# Design review: an antibody Fv against a Chloroflexota glutaredoxin domain-containing protein

Target sequence, possibly one domain of the full protein: MPLTLVMINRTSGCPQSTLARRILDDLGVDYVEQHYDVDPAVRERLLRWTGFLSIPTLYVADGDPAQPISPPEPITPGTSPRGIDRGSMLTEPSTDQLLAWLRKHGLTRASEWVLG

Starting Fv: VH: EVQLQESGPSLVKPSQTLSLTCSVTGDSDSELRQSWIRKFPGNKLEYMGYINLNAITYYHPSLKSRISITRDTSKNQYYLQLNSVTTEDTATYYCARGGLHYWGQGTSVTVSS VL: DIVLTQSPATLSVTPGDSVSLSCRASQSVDERLHWYQQKSHESPRLLIKYATDLLSGIPSRFSGSGSGTDFTLSINSVETEDFGMYFCQQAKQKLYTFGGGTKLEIK

Co-folded model of the target and the binder:
């Protein structure tokens, strides 16, 4: 069935999260935003998946927004998940990494992002 | 350059279905979301809803029971149906792309007996 | 629903005047507030994204400020082509909403 893109952020300002949000909004990509500073369950999952409180963290879900469509590919504990394509999940991506990952999941066809 | 053009009837009778088409040309391969917006007499704008790349729709809660947004990707066309119209649906209808960066020219629709 | 209240409803000015248009949100929309211009018989034209970011091709006499609930569109030295309607729009929620508009007209 249809995939759901989830983005974990914080309610307070974060430049990387703001950039990711603007890219998704400009491209018209549907997503659900979750905030780890408001929801303890989101915080727990983020810490478990990334080893840190690394944001933005994006993942693709199928039905339950708490469950990625597949377990994120493992990384060595204590190693930064930044920019690593973990299949269902991507943390702290560059613009190009985000676009490539979105295209892989069929969430965009865009090859570049340009602020209007 | 992306261009959008609305088409359809300018006059619809109450209780009938309003059907509009949005035709998109240009760089449409990067677009995931197509939206419909209307402007009422008196300059009030209302976001009606969208359809995305995966055919997922979102509708304004007040319209949900009578609105349908569909597409034909082979024609790069997007469609609005609004059932059971009343005079309160008289408006200029626009289609738009993305986060409302590109708008069509608009088409004026009057609902009247 | 997030309600956007624009004021004043009408501004009557002479070309060369500087003006400010207000948009106030019923709850915080962070910086996710956009400004549009709509001239007679035209579709809306996006001027400013994210409260402050001027789109390419928009004259530098336009600027935006604010965050949270209070936002301002400023036009420094209004030109004759600037007359028309101005709308704000929030993108904080999936249900986008628009302000009621400010009409900028020649005095």
């Amino acid at each position: 069935m249809p995939l759901t893109l989830v983005m974990i952020n914080r309610t307070s300002g974060c430049p990387q999260s703001t950039l990711a949000r603007r890219i998704l909004d400009d491209l018209g990509v549907d997503y659900v935003e979750q905030h780890y500073d408001v929801d303890p369950a989101v915080r727990e999952r983020l810490l478990r998946w990334t080893g840190f409180l690394s944001i933005p963290t994006l993942y693709v879900a199928d039905g339950d927004p708490a469950q990625p469509i597949s377990p994120p590919e493992p990384i060595t504990p204590g190693t930064s998940p930044r920019g690593i394509d973990r299949g269902s999940m991507l943390t702290e991506p560059s613009t190009d990494q985000l676009l490539a990952w979105l295209r892989k999941h069929g969430l965009t066809r865009a090859s570049e992002w340009v602020l209007g | 350059e992306v261009q959008l053009q609305e088409s359809g009837p300018s006059l619809v009778k109450p209780s009938q279905t309003l059907s509009l088409t949005c035709s998109v040309t240009g760089d449409s391969d990067s677009e995931l979301r197509q939206s419909w917006i209307r402007k009422f007499p008196g300059n009030k704008l209302e976001y009606m809803g969208y359809i995305n790349l995966n055919a997922i729709t979102y509708y304004h809660p007040s319209l949900k029971s009578r609105i349908s947004i569909t597409r034909d990707t082979s024609k790069n066309q997007y469609y609005l149906q609004l059932n059971s119209v009343t005079t309160e649906d008289t408006a200029t209808y626009y289609c738009a792309r993305g986060g409302l960066h590109y708008w069509g020219q608009g088409t004026s629709v009057t609902v009247s007996s | 629903d997030i309600v956007l209240t624009q004021s004043p409803a009408t501004l009557s000015v002479t070309p060369g005047d500087s003006v400010s248009l207000s948009c106030r949100a019923s709850q915080s929309v962070d910086e996710r507030l956009h400004w549009y211009q709509q001239k007679s018989h035209e579709s809306p034209r996006l001027l400013i994204k994210y409260a402050t970011d001027l789109l390419s091709g928009i004259p530098s006499r336009f600027s935006g400020s604010g965050s949270g609930t209070d936002f301002t569109l400023s036009i420094n030295s209004v030109e004759t082509e600037d007359f028309g309607m101005y709308f704000c729009q929030q993108a904080k929620q999936k249900l986008y909403t628009f302000g009621g508009g400010t009409k900028l007209e020649i005095k």

Binder residues are marked HC (heavy chain) or LC (light chain), and numbering runs sequentially along each chain. All structures and outcomes here were computed predictions, with no experimental check.

The site covered a charged helical stretch of the target and nearby loops. On the helix, target Arg22 formed salt bridges with LC Glu31 and LC Asp53, target Asp25 with LC Arg32, and target Asp26 with LC Lys49. In the following loop, target Asp30 was held by HC Arg33, Tyr50 and Asn52. HC Leu53 lay against target Leu107 to Arg109.

Each variant was built on the best design so far, called the template, and compared with it.

## 1. HC Leu32Ile, HC Gln34Lys, HC Leu53Gln

The variant carrying HC Leu32Ile, Gln34Lys and Leu53Gln was predicted to outperform the starting design, and became the template.

In CDR-H1, HC Ile32 packed against target Leu27, which the leucine had only grazed. HC Gln53 left the Leu107 loop for target Val29 and Asp30, hydrogen bonding to the Asp30 backbone as a leucine side chain cannot. HC Asp29 meanwhile gained hydrogen bonds to target Thr108 and the Arg109 backbone. HC position 34 had no lasting contact before or after.

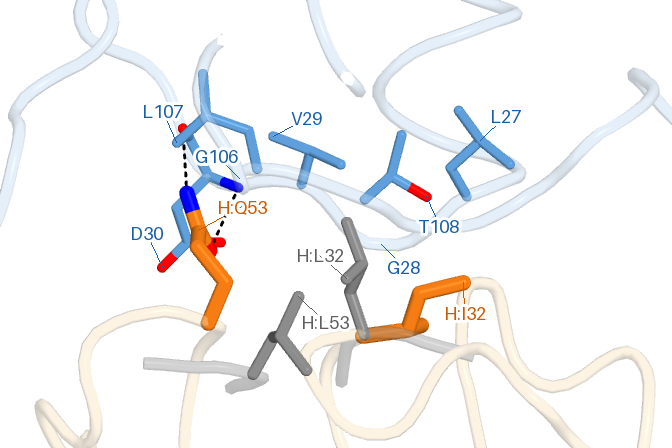
HC Leu53Gln and Leu32Ile, with old side chains in gray, new ones in orange, and target Leu27 to Asp30 and Gly106 to Thr108 in blue. Throughout, dashed lines are the polar contacts of just the one model drawn; the text counts only contacts that most of the models share.

## 2. HC Glu31Asp, HC Gly99His, LC Arg32Tyr

HC Glu31Asp, HC Gly99His and LC Arg32Tyr pushed predicted binding sharply downward, and were dropped.

No reliable pose emerged, leaving only the old contacts as clues. HC Glu31 had paired with target Arg109, and LC Arg32 with target Asp25; aspartate has less reach than glutamate, and tyrosine lacks arginine's charge. HC Gly99 in CDR-H3 had bonded backbone to backbone with target Asp26, an approach that histidine may have crowded.

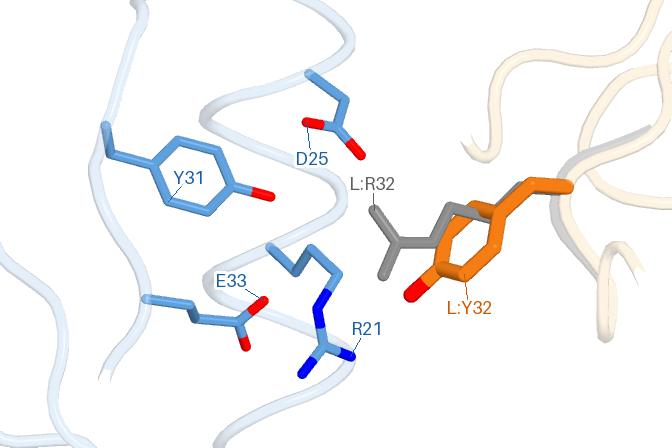
LC Arg32Tyr, laid onto the template's pose, beside target Arg21, Asp25, Tyr31 and Glu33.

## 3. HC Asn54Leu, LC Tyr50Glu

HC Asn54Leu and LC Tyr50Glu left the modelled hold on the target far looser, so the template stood.

The variant could not be placed with confidence. HC Asn54 had rested on target Pro2 and hydrogen bonded to the Leu3 backbone, using an amide that leucine lacks. LC Tyr50 had packed against and hydrogen bonded with target Arg22 and Asp26. Glutamate removed that ring and probably brought a repelling charge toward Asp26.

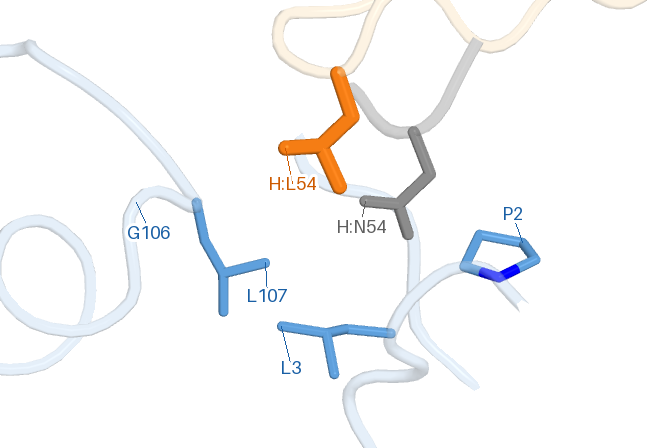
HC Asn54Leu with target Pro2, Leu3, Gly106 and Leu107.

## 4. HC Arg33Lys, HC His101Tyr, LC Lys94Gln

When HC Arg33Lys, HC His101Tyr and LC Lys94Gln were introduced, predicted binding was weakened, and none was kept.

HC Lys33 still lay against target Gly28 but lost the backbone hydrogen bond there and the salt bridge to target Asp30. Charge alone apparently did not replace arginine's longer, forked side chain. HC Tyr101 gave up the histidine's contact with target Gly116, while LC position 94 stayed marginal. The HC Glu31 salt bridge and HC Gly99 backbone bond also disappeared.

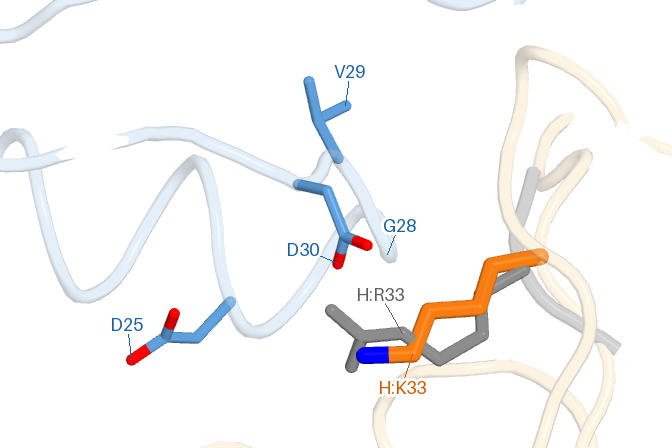
HC Arg33Lys with target Asp25, Gly28, Val29 and Asp30.

## 5. HC Tyr50His, LC Glu31Gln, LC Leu55Ile

In the variant with HC Tyr50His, LC Glu31Gln and LC Leu55Ile, the computed interaction was greatly weakened. The template was retained.

HC His50 kept the hydrogen bond to target Asp30 but not the tyrosine's packing. Neutral LC Gln31 lost the salt bridge to target Arg22 and scarcely reached it, and HC Arg33 lost its backbone bond to target Gly28. LC Ile55 met target Gly116 as leucine had, making it the least likely cause.

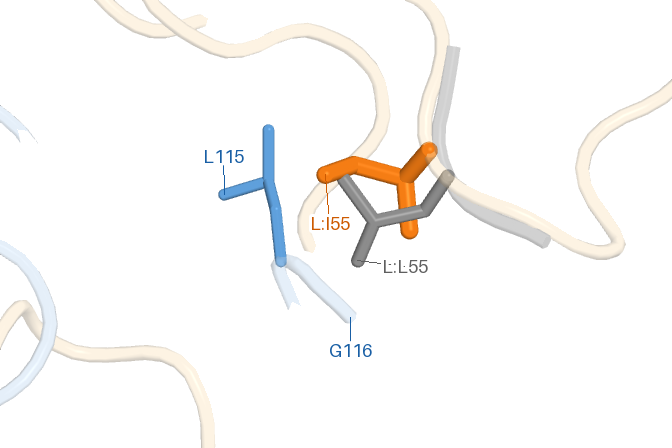
LC Leu55Ile with target Leu115 and Gly116.

## 6. HC Asp29Gln, HC Ile32Val, HC Gln53Gly

The set HC Asp29Gln, Ile32Val and Gln53Gly underperformed the template in the prediction and was discarded.

The Fv adopted a different pose. HC Asp29 had hydrogen bonded along target Thr108 to Ala110, whereas glutamine lay on target Trp113 and Val114. The smaller HC Val32 met target Asp26 instead of Leu27, and HC Gly53 had no side chain to bond with the target Asp30 backbone. The replaced residues had probably helped fix the heavy chain's position.

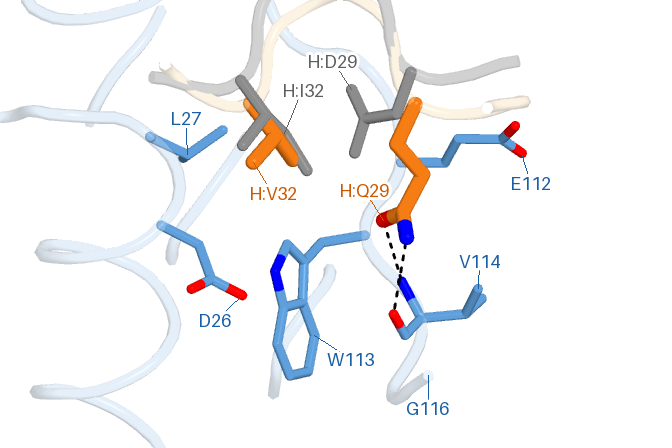
HC Asp29Gln and Ile32Val, with the template laid onto the new pose, near target Asp26, Leu27, Trp113 and Val114.

## 7. LC Glu31Asn, LC Tyr50Glu

Together, LC Glu31Asn and Tyr50Glu drove expected binding steeply downward, and neither was adopted.

There was no trustworthy pose to inspect. Both original residues had held target Arg22, and asparagine could not supply the glutamate's salt bridge. LC Tyr50Glu was shared with variant 3, which strengthened the suspicion against an acid facing target Asp26 without isolating it.

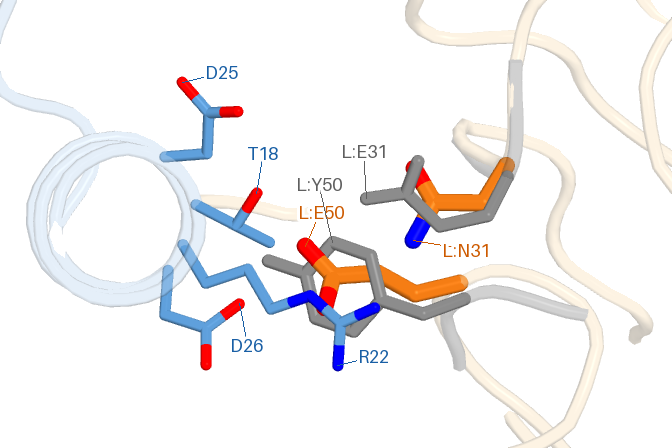
LC Tyr50Glu and Glu31Asn, laid onto the template's pose, near target Thr18, Arg22, Asp25 and Asp26.

## 8. HC Ile32Leu, HC Gly99Arg, LC Ser56Gln

HC Ile32Leu, HC Gly99Arg and LC Ser56Gln left the predicted grip much looser than the template's, and were set aside.

HC Arg99 replaced the glycine's backbone bond to target Asp26 with a salt bridge, but the pose shifted. HC Leu32 met target Leu107 instead of Leu27, and HC Asp29 lost its bonds to target Thr108 and Arg109. LC Gln56 lost a faint contact with target Gly116, which LC Lys49 now touched. The new charge pair seemingly could not repay the disruption.

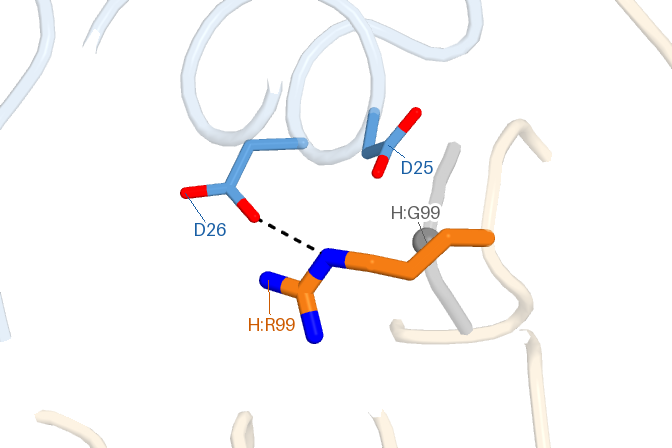
HC Gly99Arg with target Asp25 and Asp26.

## 9. HC Arg33Lys, HC Tyr50Lys, HC Gly98Lys

When HC Arg33Lys, Tyr50Lys and Gly98Lys were introduced, modelled binding was severely weakened, and the template stayed.

The pose was too uncertain to interpret. HC Arg33 and Tyr50 had both held target Asp30, while HC Gly98 had skimmed target Asp25 to Gly28. Lysines might look suited to this acidic stretch, but shape probably mattered more than added charge.

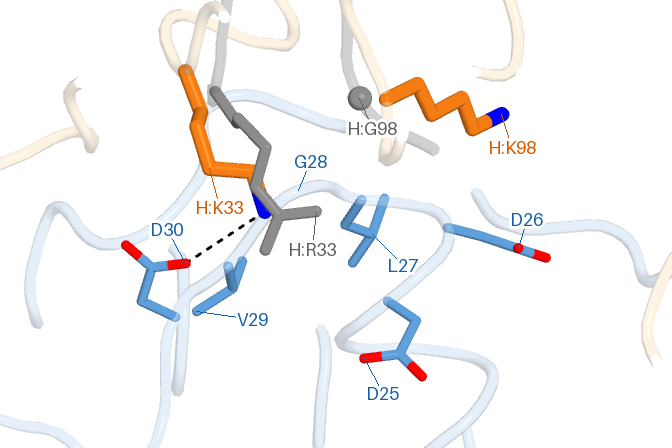
HC Arg33Lys and Gly98Lys with target Asp25 to Asp30.

## 10. HC Gly98Leu, LC Ala91Ser

In the HC Gly98Leu and LC Ala91Ser variant, the predicted interaction was far weaker, and both edits were dropped.

HC Leu98 only brushed target Asp26, and neither alanine nor serine at LC 91 made a stable contact. The losses lay elsewhere: HC Arg33's backbone bond to target Gly28, and the packing of HC Asp29 on target Thr108 and HC Gln53 on target Val29. Bulk at HC 98 may have kept these loops from seating.

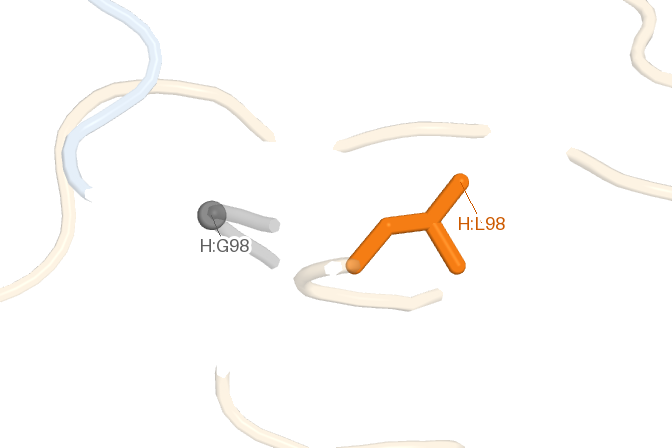
HC Gly98Leu, with the template laid onto the new pose and no target residue near enough to draw.

## 11. HC Ser28Tyr, HC Tyr50Leu, HC Gly98Ser

The combination of HC Ser28Tyr, Tyr50Leu and Gly98Ser was computed to fall far short of the template, which remained.

HC Leu50, lacking tyrosine's hydroxyl and ring, lost the hydrogen bond and most contact with target Asp30. HC Tyr28 and Ser98 touched the target only lightly, like their predecessors. Neighbouring HC Gly99 lost its bond to target Asp26, so even serine at HC 98 may have disturbed CDR-H3.

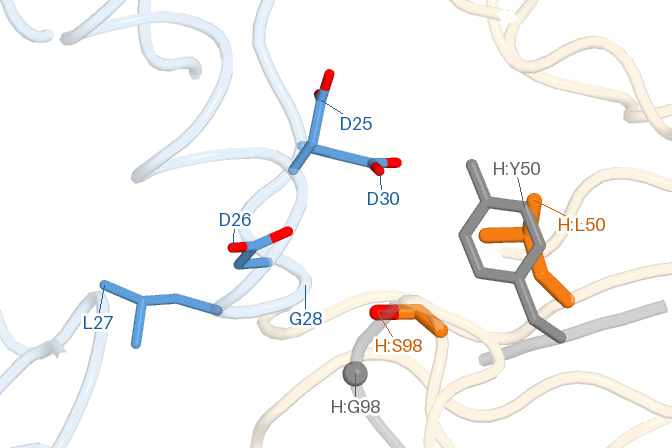
HC Gly98Ser and Tyr50Leu with target Asp25 to Gly28 and Asp30.

## 12. HC Ala55Gly, LC Ala91Ile

HC Ala55Gly and LC Ala91Ile pushed predicted binding upward, and both entered the template.

In CDR-L3, LC Ile91 packed against target Asp25, apparently spanning a gap that alanine and serine had left open. HC Ile32 gained contact with target Thr108, while LC Lys49 lost contact with target Leu115. HC position 55 stayed off the target, so any contribution from glycine was presumably indirect.

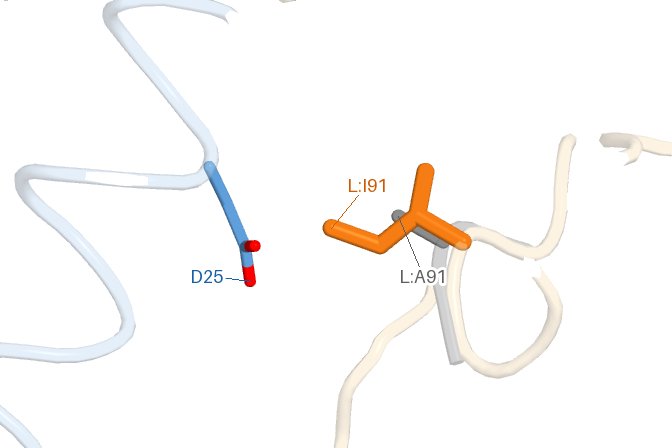
LC Ala91Ile with target Asp25.

## 13. HC Asn54Arg, HC Gly99Ile

HC Asn54Arg and Gly99Ile left the computed hold far looser than the new template's, and were rejected.

No dependable pose was found. Both original residues had hydrogen bonded to the target backbone, HC Asn54 at Leu3 and HC Gly99 at Asp26. As with the earlier replacements at these positions, larger side chains may have prevented so close an approach.

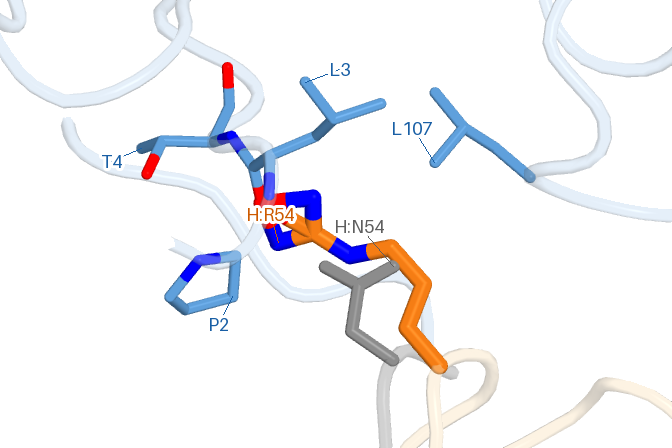
HC Asn54Arg with target Pro2, Leu3, Thr4 and Leu107.

## 14. HC Glu31Leu, HC Thr57Ser, LC Tyr96Lys

When HC Glu31Leu, HC Thr57Ser and LC Tyr96Lys were introduced, predicted binding improved, and this variant became the template.

HC Leu31 traded a salt bridge with target Arg109 for packing along target Gly106 to Arg109, and HC Ile32 regained contact with target Leu27. Covering the loop with a nonpolar side chain plausibly outweighed the charge pair. HC 57 and LC 96 made no persistent contacts before or after, though their effects could not be separated out.

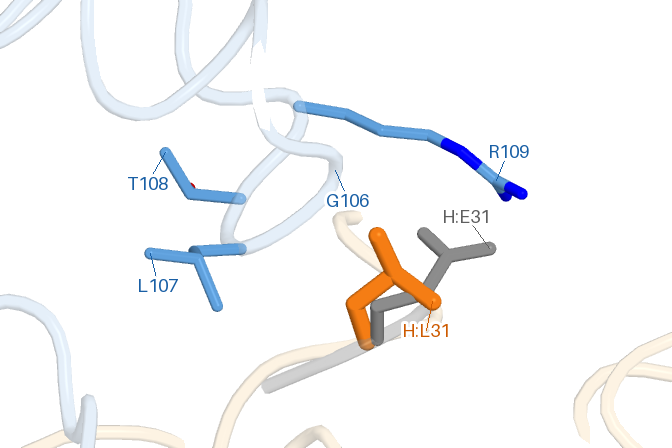
HC Glu31Leu with target Gly106 to Arg109.

## 15. HC Ile32Leu, HC Ser57Thr, LC Asp53Glu

In the variant with HC Ile32Leu, HC Ser57Thr and LC Asp53Glu, the modelled interaction was weakened, so the template was kept.

Contacts at the edited positions did not explain this. HC Leu32 still met target Leu27 and Thr108, LC Glu53 still paired with target Arg22, and HC Thr57 stayed clear. However, HC Leu31 lost its packing on target Leu107 and Thr108, perhaps because its neighbour had changed shape.

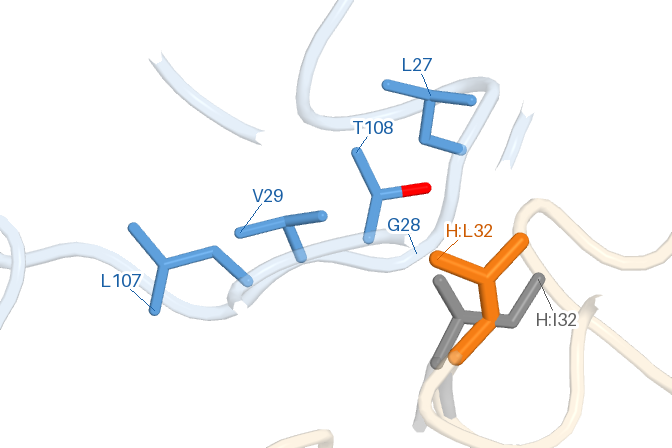
HC Ile32Leu with target Leu27, Gly28, Val29, Leu107 and Thr108.

## The final design and what the target wants

Variant 14 was the best overall, predicted to be far better than the start and with a confidently modelled interface. It carried HC Glu31Leu, Leu32Ile, Gln34Lys, Leu53Gln, Ala55Gly and Thr57Ser, plus LC Ala91Ile and Tyr96Lys.

Final Fv: VH: EVQLQESGPSLVKPSQTLSLTCSVTGDSDSLIRKSWIRKFPGNKLEYMGYINQNGISYYHPSLKSRISITRDTSKNQYYLQLNSVTTEDTATYYCARGGLHYWGQGTSVTVSS VL: DIVLTQSPATLSVTPGDSVSLSCRASQSVDERLHWYQQKSHESPRLLIKYATDLLSGIPSRFSGSGSGTDFTLSINSVETEDFGMYFCQQIKQKLKTFGGGTKLEIK

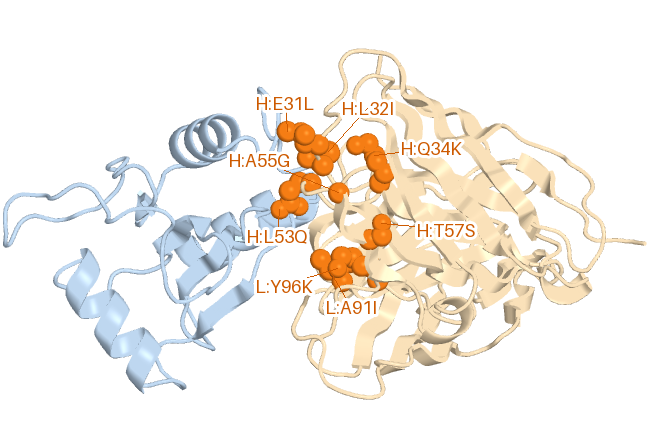
The final complex, with the target in pale blue, the binder in pale orange, and side chains that differ from the start as orange spheres.

No edit was tried alone, so preferences at single positions remained inferences. Along the target helix, the predictions favored matched charges: acidic LC Glu31 and Asp53 for target Arg22, basic LC Arg32 for target Asp25, and LC Lys49 for target Asp26. Aromatic LC Tyr50 and branched LC Ile91 added packing.

Around target Asp30, they favored HC Arg33, Tyr50, Asn52 and Gln53, side chains that combined hydrogen bonding or charge pairing with packing. HC Asn54 supplied a compact amide for the target Leu3 backbone. Along target Gly106 to Ala110, they favored hydrogen bonds from HC Asp29 and nonpolar cover from HC Leu31 and Ile32, the latter also reaching target Leu27.

The predictions argued against replacing HC Gly98 or Gly99, placing an acid at LC 50, neutralizing LC Glu31, or giving up HC Tyr50 or Asn54. Even conservative edits such as HC Arg33Lys and Ile32Leu appeared only in variants predicted to bind less well.